Nanobody variants against barrier-to-autointegration factor-like protein

The surface this nanobody covers on barrier-to-autointegration factor-like protein, from placental mammals, is formed by the two ends of the target chain. Each contributes a helix and a short loop, mixing hydrophobic and charged side chains.

Target sequence: MDDMSPRLRAFLSEPIGEKDVAWVDGISRELAINLVTKGFNKAYVLLGQFLLMHKNEAEFQRWIICCCGATECEARQSSTCLKEWCSCFL

Starting nanobody: EVQLVESGGGLVQPGGSLTLSCAASGSTYLIRIMAWYRQAPGKKRELVAGIKRGGRTEYADSVKGRFTISRDNAKNSVYLQMNSLRAEDTAVYYCAVKLYRSPLYSHWGQGTLVTVSS

Here is the predicted structure of the unmutated complex.
């Protein structure tokens, strides 16, 4: 059984609200700066992108690596975070 | 590890009401969905109601409008309010949970018997 990272646990503990994008698990400070520059300043905006991709983790990971400069680890962690949020809230 | 304890079962007359409780303990932050299943003698175990961590609920068609699932975050507990009970609701009721990243219900309570009989 996989254990949940502290950041993921915190993110899933309450509604998404107006949280900054840096609250999404896997989003480093450097990646957050890049995302904000591209208009993804809030967690709900990044969630919107994930939803536009039909919750496809692989497609989201490719996009965030290629277009936003994420590492593979950041891409995997952030996609898991958003997928699990959808599983818990939608 | 997650542990589940059901309570609230018993004997009730048709048309009556009963509330089942399921208290979760341990690593409760891993719980994604809590649900009630039931199994009548000679029947397959079936979903009755479920509630996601975020509050969204679902119900079997056979219990919609009569049963209500709810949760108490402070007590890590889920409740099943059963109204307008019928003989066909007689079953052992089980609390079950789906955990983080699990596709299946992995942890189950011991069950609590509900008997609807005059």
């Amino acid at each position: 059984m996989d254990d949940m990272s502290p950041r993921l646990r915190a993110f899933l503990s309450e509604p998404i609200g107006e949280k900054d994008v840096a609250w999404v698990d896997g989003i480093s400070r450097e990646l957050a700066i890049n995302l904000v520059t591209k208009g993804f300043n809030k967690a709900y905006v990044l969630l919107g992108q994930f939803l536009l991709m039909h919750k496809n983790e692989a497609e989201f990971q490719r996009w965030i690596i290629c277009c936003c400069g994420a590492t593979e680890c950041e891409a995997r962690q952030s996609s898991t975070c958003l997928k699990e949020w959808c599983s818990c809230f939608l | 590890e997650v542990q589940l304890v059901e309570s609230g079962g018993g004997l009730v007359q048709p048309g009556g009401s009963l509330t089942l409780s399921c208290a979760a303990s341990g690593s409760t932050y891993l719980i994604r969905i809590m649900a009630w299943y039931r199994q009548a003698p000679g029947k397959k175990r079936e979903l009755v109601a479920g509630i996601k961590r975020g509050g969204r609920t679902e119900y079997a068609d056979s219990v919609k409008g009569r049963f209500t699932i709810s949760r108490d975050n402070a007590k890590n507990s889920v409740y099943l309010q059963m109204n307008s009970l019928r003989a066909e609701d007689t079953a052992v009721y089980y609390c079950a949970v789906k955990l983080y990243r699990s596709p299946l219900y992995s942890h189950w309570g011991q069950g609590t018997l509900v008997t609807v009989s005059s």

All structures and outcomes here come from computational prediction, with no assay behind them. Numbering is sequential along each chain, and residues are the binder's unless marked as the target's. Each trial mutates the working design, meaning the best so far, and is compared with it.

1. Think of p.Arg56Leu + p.Arg101Thr as a predicted downgrade to binding. Arg56 in CDR2 hydrogen-bonds to the backbone of target Leu90, while Arg101 in CDR3 grazes target Thr80 and Glu84. The variant cannot be placed reliably. A leucine side chain cannot donate that bond and threonine removes a positive charge near an acid, so either could be responsible.

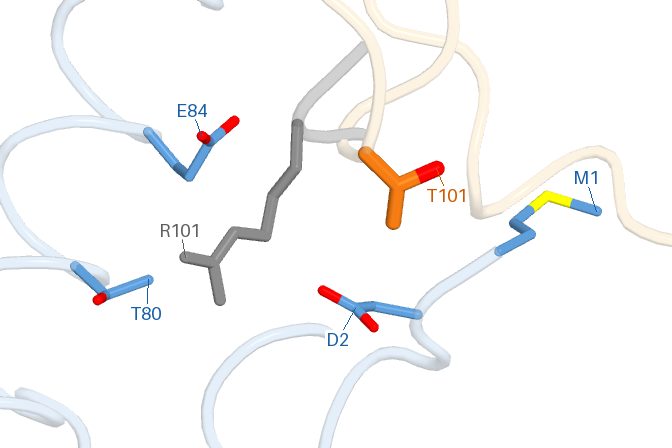
Binder p.Arg101Thr overlaid on the earlier pose near target Thr80 and Glu84, with the old side chain gray, the new one orange and target residues blue. These views use one predicted model apiece and draw its polar contacts as dashes; the text follows the consensus of the predictions, so the two can differ.

2. The predicted consequence of p.Gly54Asp + p.Arg101Trp is weakened binding. Gly54 in CDR2 makes a backbone-to-backbone hydrogen bond with target Cys88, and the variant has no dependable pose. Aspartate may crowd that close approach, or tryptophan may fit poorly beside target Glu84.

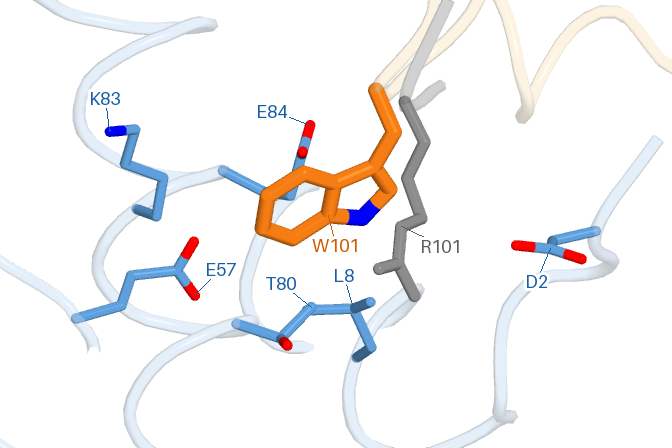
Binder p.Arg101Trp overlaid on the earlier pose near target Thr80, Lys83 and Glu84.

3. For binding to the target, p.Pro103Asp is predicted to be beneficial. Neither residue makes a lasting target contact from this CDR3 position, and Arg53 loses its hydrogen bond to the backbone of target Leu12, so the contacts do not explain the gain. A change in loop flexibility or charge might. Asp103 is carried forward.

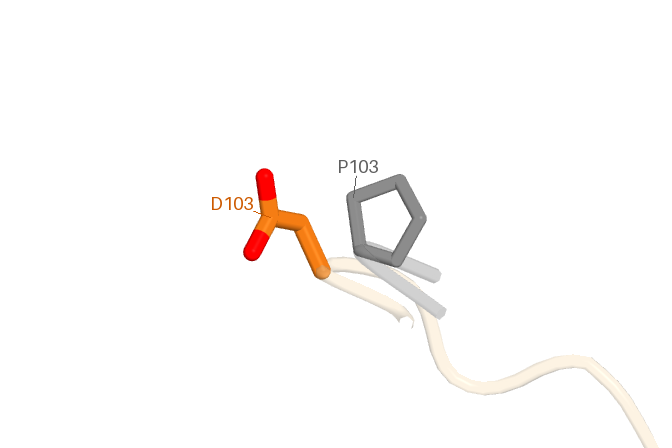
Binder p.Pro103Asp, with no target residue near enough to draw.

4. Under p.Leu30Arg + p.Ile33Val + p.Leu99Ile, modelled affinity moves upward. Arg30 in CDR1 keeps leucine's packing against target Met4 and adds a salt bridge to target Asp3. Val33 just reaches target Ser87, position 99 stays out of steady contact, and Tyr100 leaves target Asp2. Arginine's long stem and charged tip plausibly suit a methionine beside an acid, though its effect is not isolated. All three mutations join the working design.

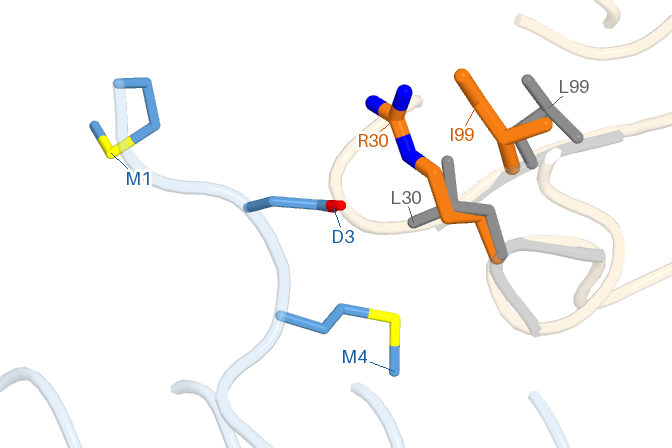
Binder p.Leu30Arg + p.Leu99Ile with target Met1, Asp3 and Met4.

5. The p.Tyr29Lys + p.Lys52Val + p.Arg53Lys variant is predicted to be a much weaker binder than the working design. Tyr29 in CDR1 hydrogen-bonds to target Asp3 and lies against target Met4 and Arg9. In CDR2, Lys52 and Arg53 rest on target Cys88, with Lys52 also reaching target Leu90. The new contacts are uncertain, but losing the ring and shortening both CDR2 side chains may loosen two patches at once.

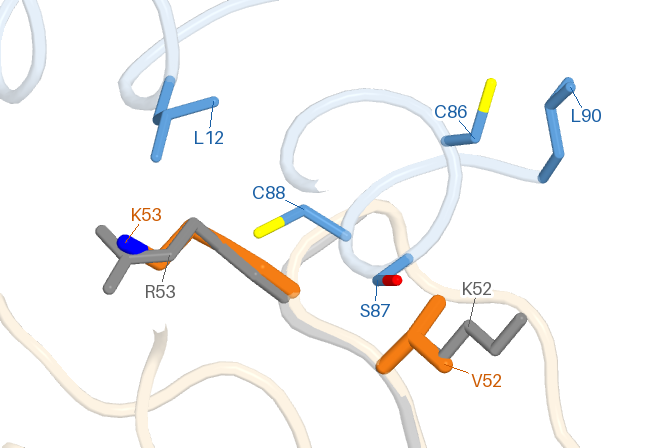
Binder p.Lys52Val + p.Arg53Lys overlaid on the earlier pose near target Leu12, Cys88 and Leu90.

6. Think of p.Tyr29Asp + p.Lys52His + p.Tyr100Met as a large downgrade to computed binding. Tyr100 in CDR3 bridges both ends of the target, touching its Met4, Leu8, Thr80 and Glu84. No trustworthy pose emerges. Two aromatic rings are gone, Asp29 may repel target Asp3, and histidine may not reproduce the packing of Lys52.

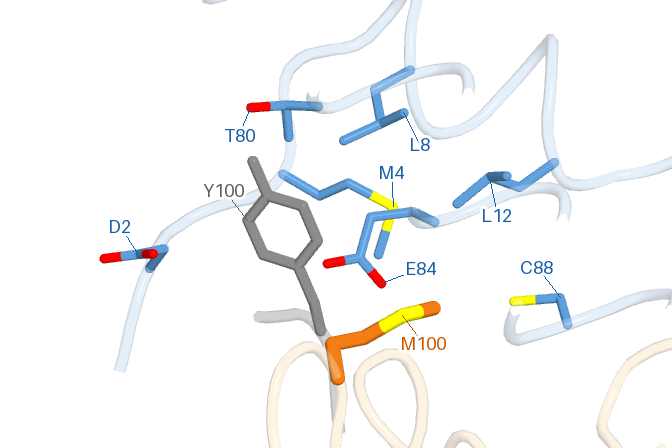
Binder p.Tyr100Met with target Met4, Leu8, Thr80 and Glu84.

7. The expected consequence of p.Arg30Lys + p.Arg32Leu + p.Tyr100Val is greatly weakened binding. Arg32 in CDR1 forms a salt bridge with target Glu84 and a hydrogen bond with target Ser87, neither of which leucine can make. Valine probably spans less of the surface under Tyr100, whereas Lys30 could in principle still pair with target Asp3. Without a reliable pose, this remains inference.

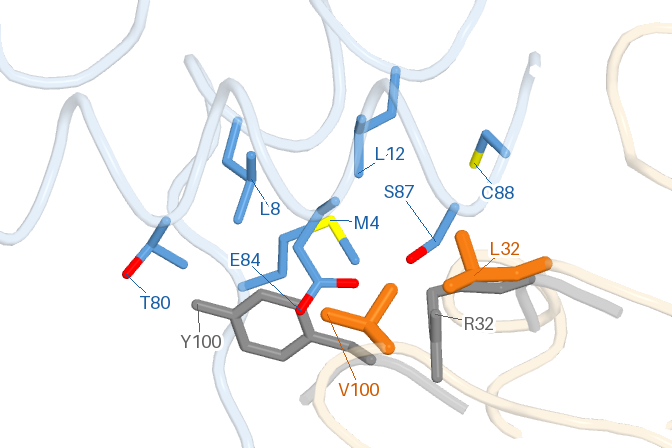
Binder p.Arg32Leu + p.Tyr100Val with target Leu8, Glu84 and Ser87.

8. For predicted binding, p.Gly54Asp alone is strongly detrimental. The variant cannot be positioned with confidence. Having no side chain, glycine allows close approach and unusual backbone angles, and its hydrogen bond to the backbone of target Cys88 may depend on either.

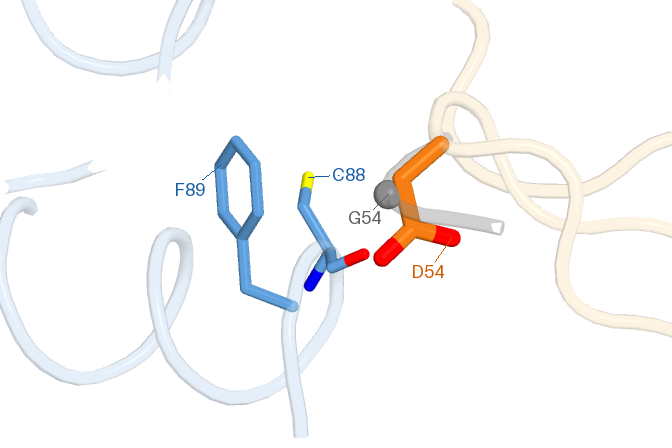
Binder p.Gly54Asp with target Cys88 and Phe89.

9. Under p.Lys52Arg + p.Tyr100Lys + p.Arg101Gly, computed affinity moves sharply downward. In the working design, Lys52 meets target Cys88 and Leu90, and Arg101 has a backbone hydrogen bond with target Glu84. The variant's placement is uncertain. Swapping the Tyr100 ring for a charge beside target Met4 and Leu8 looks costly, though bulkier Arg52 or flexible Gly101 could contribute.

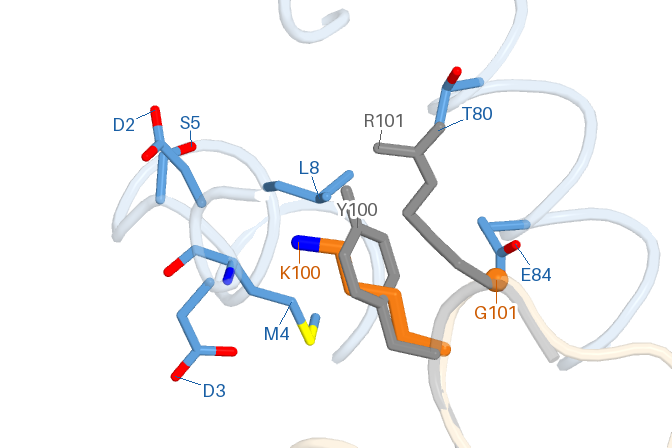
Binder p.Tyr100Lys + p.Arg101Gly overlaid on the earlier pose near target Met4, Leu8 and Glu84.

10. The p.Arg32Lys + p.Tyr100Phe variant is predicted to be a much stronger binder than the working design. Lys32 keeps the salt bridge to target Glu84 and the packing against target Ser87 and Cys88, giving up the hydrogen bond to that serine. Phe100 retains tyrosine's contacts and adds target Asp3 and Leu12. CDR2 also gains hydrogen bonds to the target backbone, from Lys52 to target Leu90 and from Arg53 to target Leu12 and Cys88. Dropping the hydroxyl may let the ring settle among the leucines, but the credit belongs to the pair. Both are carried forward.

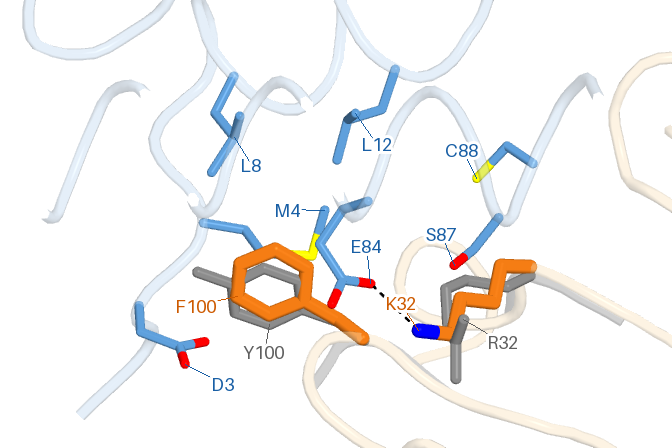
Binder p.Arg32Lys + p.Tyr100Phe with target Met4, Leu8, Leu12 and Glu84.

11. Think of p.Gly54Asp, now on this working design, as a large predicted downgrade. Asp54 leans on target Phe89, but the backbone bond with target Cys88 is gone. New hydrogen bonds from Lys32 to target Ser87 and from Arg56 to the backbone of target Phe89 apparently do not compensate.

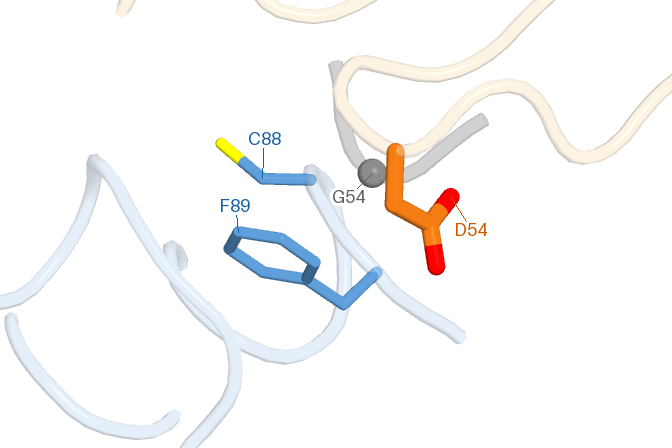
Binder p.Gly54Asp beside target Cys88 and Phe89.

12. The modelled consequence of p.Gly54Asn is greatly weakened binding. Asn54 rests against target Phe89 and hydrogen-bonds to its backbone, again at the expense of the bond with target Cys88. Since asparagine is neutral, the likely problem is the presence of a side chain more than its charge.

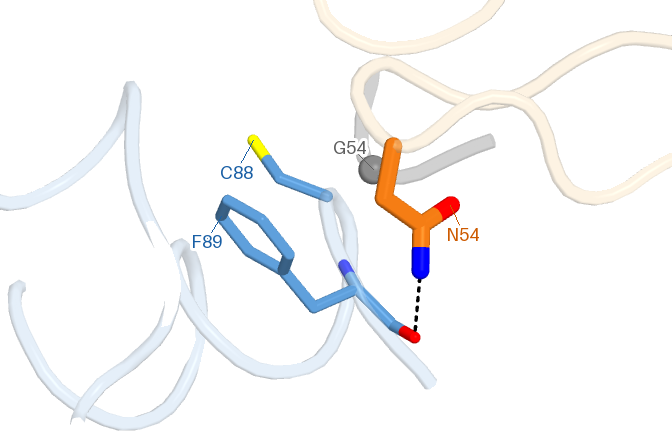
Binder p.Gly54Asn with target Cys88 and Phe89.

13. For binding to the target, p.Arg30Glu + p.Asp103Trp is predicted to be strongly detrimental. Two salt bridges disappear: Arg30 with target Asp3, and one that Asp103 by now makes with target Lys83. Glu30 only brushes target Met4, Trp103 lies on target Lys83 and Ser87, and Phe100 loses target Leu12. Charge pairing seems to outweigh the new packing and the hydrogen bonds gained by Tyr29 and Lys32.

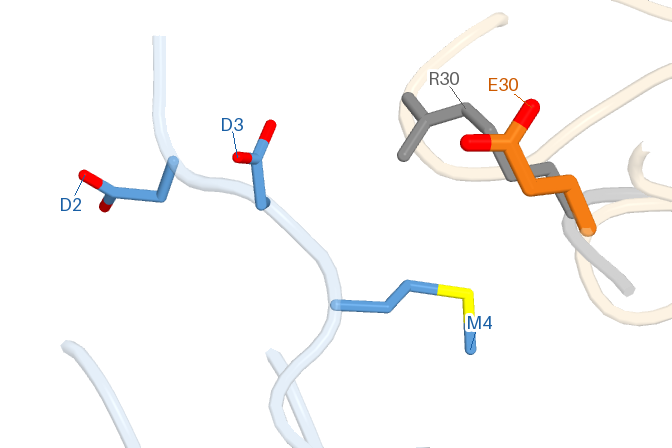
Binder p.Arg30Glu with target Asp2, Asp3 and Met4.

14. Under p.Tyr29Phe + p.Lys32Arg, predicted affinity moves steeply downward. Phe29 still covers target Met4 and Arg9 but loses target Asp2, tyrosine's current hydrogen-bond partner. Arg32 keeps the salt bridge and regains its bond to target Ser87, yet Arg101 and Asp103 lose their bonds to target Glu84 and Lys83. The missing hydroxyl, a larger cation displacing CDR3, or both could explain the fall.

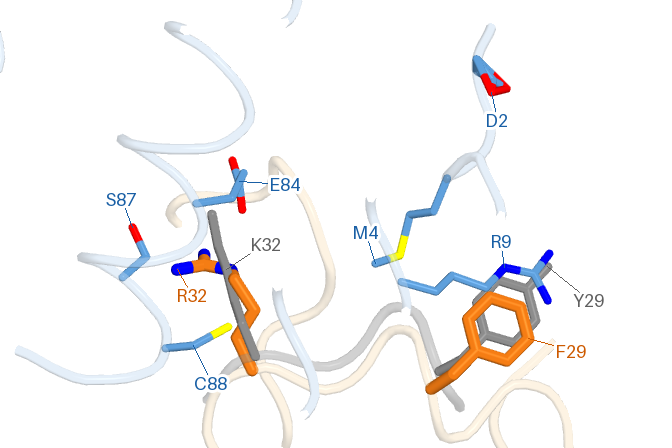
Binder p.Tyr29Phe + p.Lys32Arg with target Asp2, Arg9, Glu84 and Ser87.

15. The p.Tyr29Glu variant is expected to be a weaker binder than the working design. Glu29 loses the hydrogen bond to target Asp2 and only skims target Met4 and Arg9. A possible attraction to that arginine seems a poor substitute for a broad ring with a hydroxyl donor.

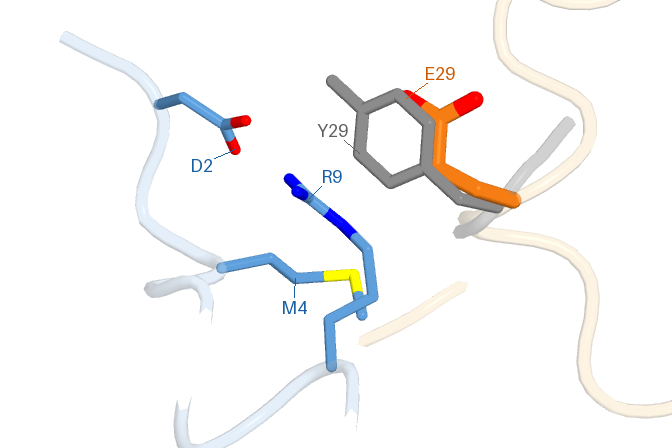
Binder p.Tyr29Glu with target Asp2, Met4 and Arg9.

16. Think of p.Lys32Asn + p.Arg56Ile as a major downgrade to modelled binding. Asn32 reduces the salt bridge with target Glu84 to a hydrogen bond, and Ile56 loses the bond to the backbone of target Leu90. Arg53 and Phe100 also let go of target Leu12. Long cationic side chains may help seat the loops, though the two effects cannot be separated.

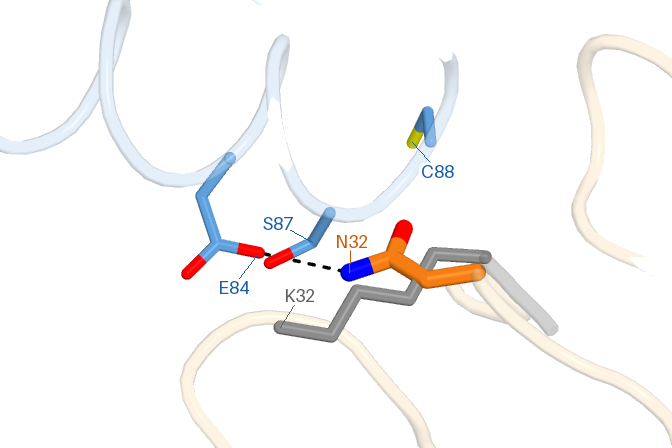
Binder p.Lys32Asn with target Glu84, Ser87 and Cys88.

17. The computed consequence of p.Lys32Tyr is much weaker binding. Tyr32 touches more of the target, including its Leu12, but offers target Glu84 a hydrogen bond in place of a salt bridge. Phe100 loses target Leu12 and Thr80, and Arg30 loses target Met4. The ring probably disturbs its neighbors as well as removing a useful charge.

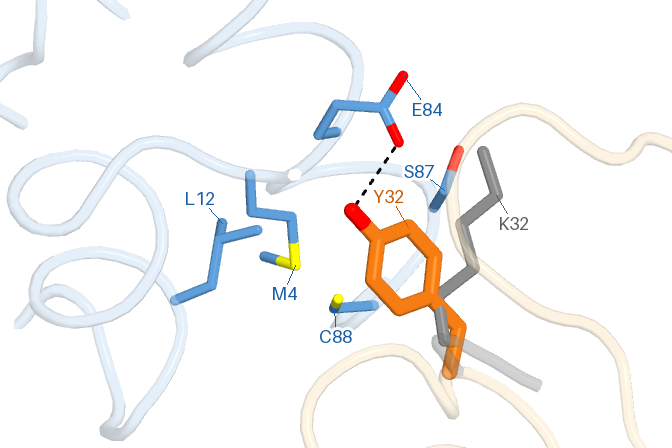
Binder p.Lys32Tyr with target Leu12, Glu84, Ser87 and Cys88.

18. For predicted binding, p.Lys32Arg + p.Arg53Ile + p.Phe100Arg is highly detrimental. No reliable arrangement is found. Arg100 would bring charge onto the largely hydrophobic patch under Phe100, and Ile53 lacks the side-chain donor for the backbone of target Leu12. Either is a plausible cause, as is added bulk at position 32.

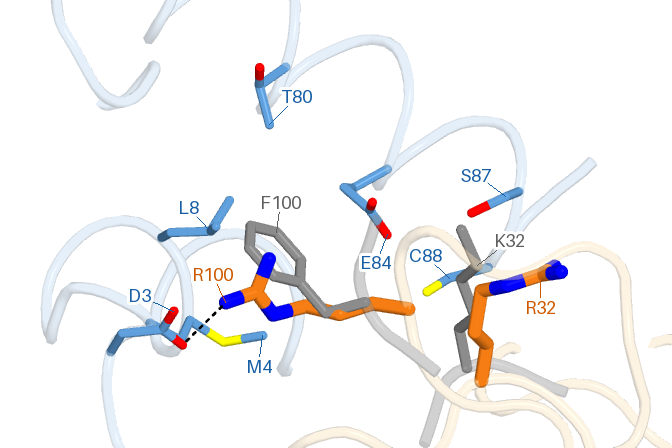
Binder p.Lys32Arg + p.Phe100Arg with target Met4, Leu8 and Glu84.

19. Under p.Arg30Gly + p.Ile99Leu + p.Arg101Gly, expected affinity drops a long way. Gly30 gives up the salt bridge to target Asp3 and most contact with target Met4. Leu99 picks up target Met1, and Gly101 preserves the backbone bond with target Glu84. Arg53 loses its backbone bond with target Cys88, and Phe100 loses target Leu12. Removing Arg30 is a likely cause, though two new glycines may also loosen the loops.

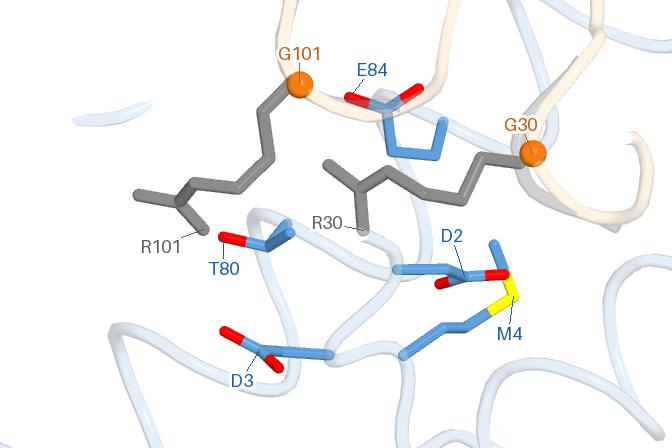
Binder p.Arg30Gly + p.Arg101Gly with target Asp3, Met4 and Glu84.

The best design overall comes from trial 10 and is predicted to bind far better than the start, with a confidently modelled interface. It carries p.Leu30Arg + p.Arg32Lys + p.Ile33Val + p.Leu99Ile + p.Tyr100Phe + p.Pro103Asp.

Final sequence: EVQLVESGGGLVQPGGSLTLSCAASGSTYRIKVMAWYRQAPGKKRELVAGIKRGGRTEYADSVKGRFTISRDNAKNSVYLQMNSLRAEDTAVYYCAVKIFRSDLYSHWGQGTLVTVSS

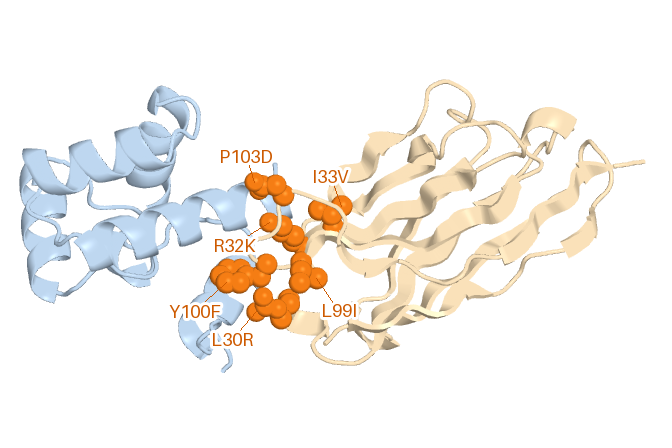
The whole final complex, with the target pale blue, the binder pale orange and side chains that differ from the start as orange spheres.

Against this target, the predictions favor a hydrophobic ring surrounded by matched charges. Phe100 covers target Met4, Leu8 and Leu12, while Arg30, Lys32 and Asp103 pair with target Asp3, Glu84 and Lys83, respectively. Tyr29 supplies a ring for target Met4 and Arg9 and a hydrogen bond for target Asp2. At the target's C-terminus, they favor Gly54 for close backbone pairing, flanked by the long donors Lys52, Arg53 and Arg56.

Single mutations support the choices at positions 29, 32, 54 and 103, while the rest are inferred from combinations. The predictions argue against acids at 29 or 30, neutral replacements at 32, a side chain at 54 and loss of the ring at 100. They also disfavor extra packing that comes at the cost of a salt bridge or the backbone bond to target Cys88.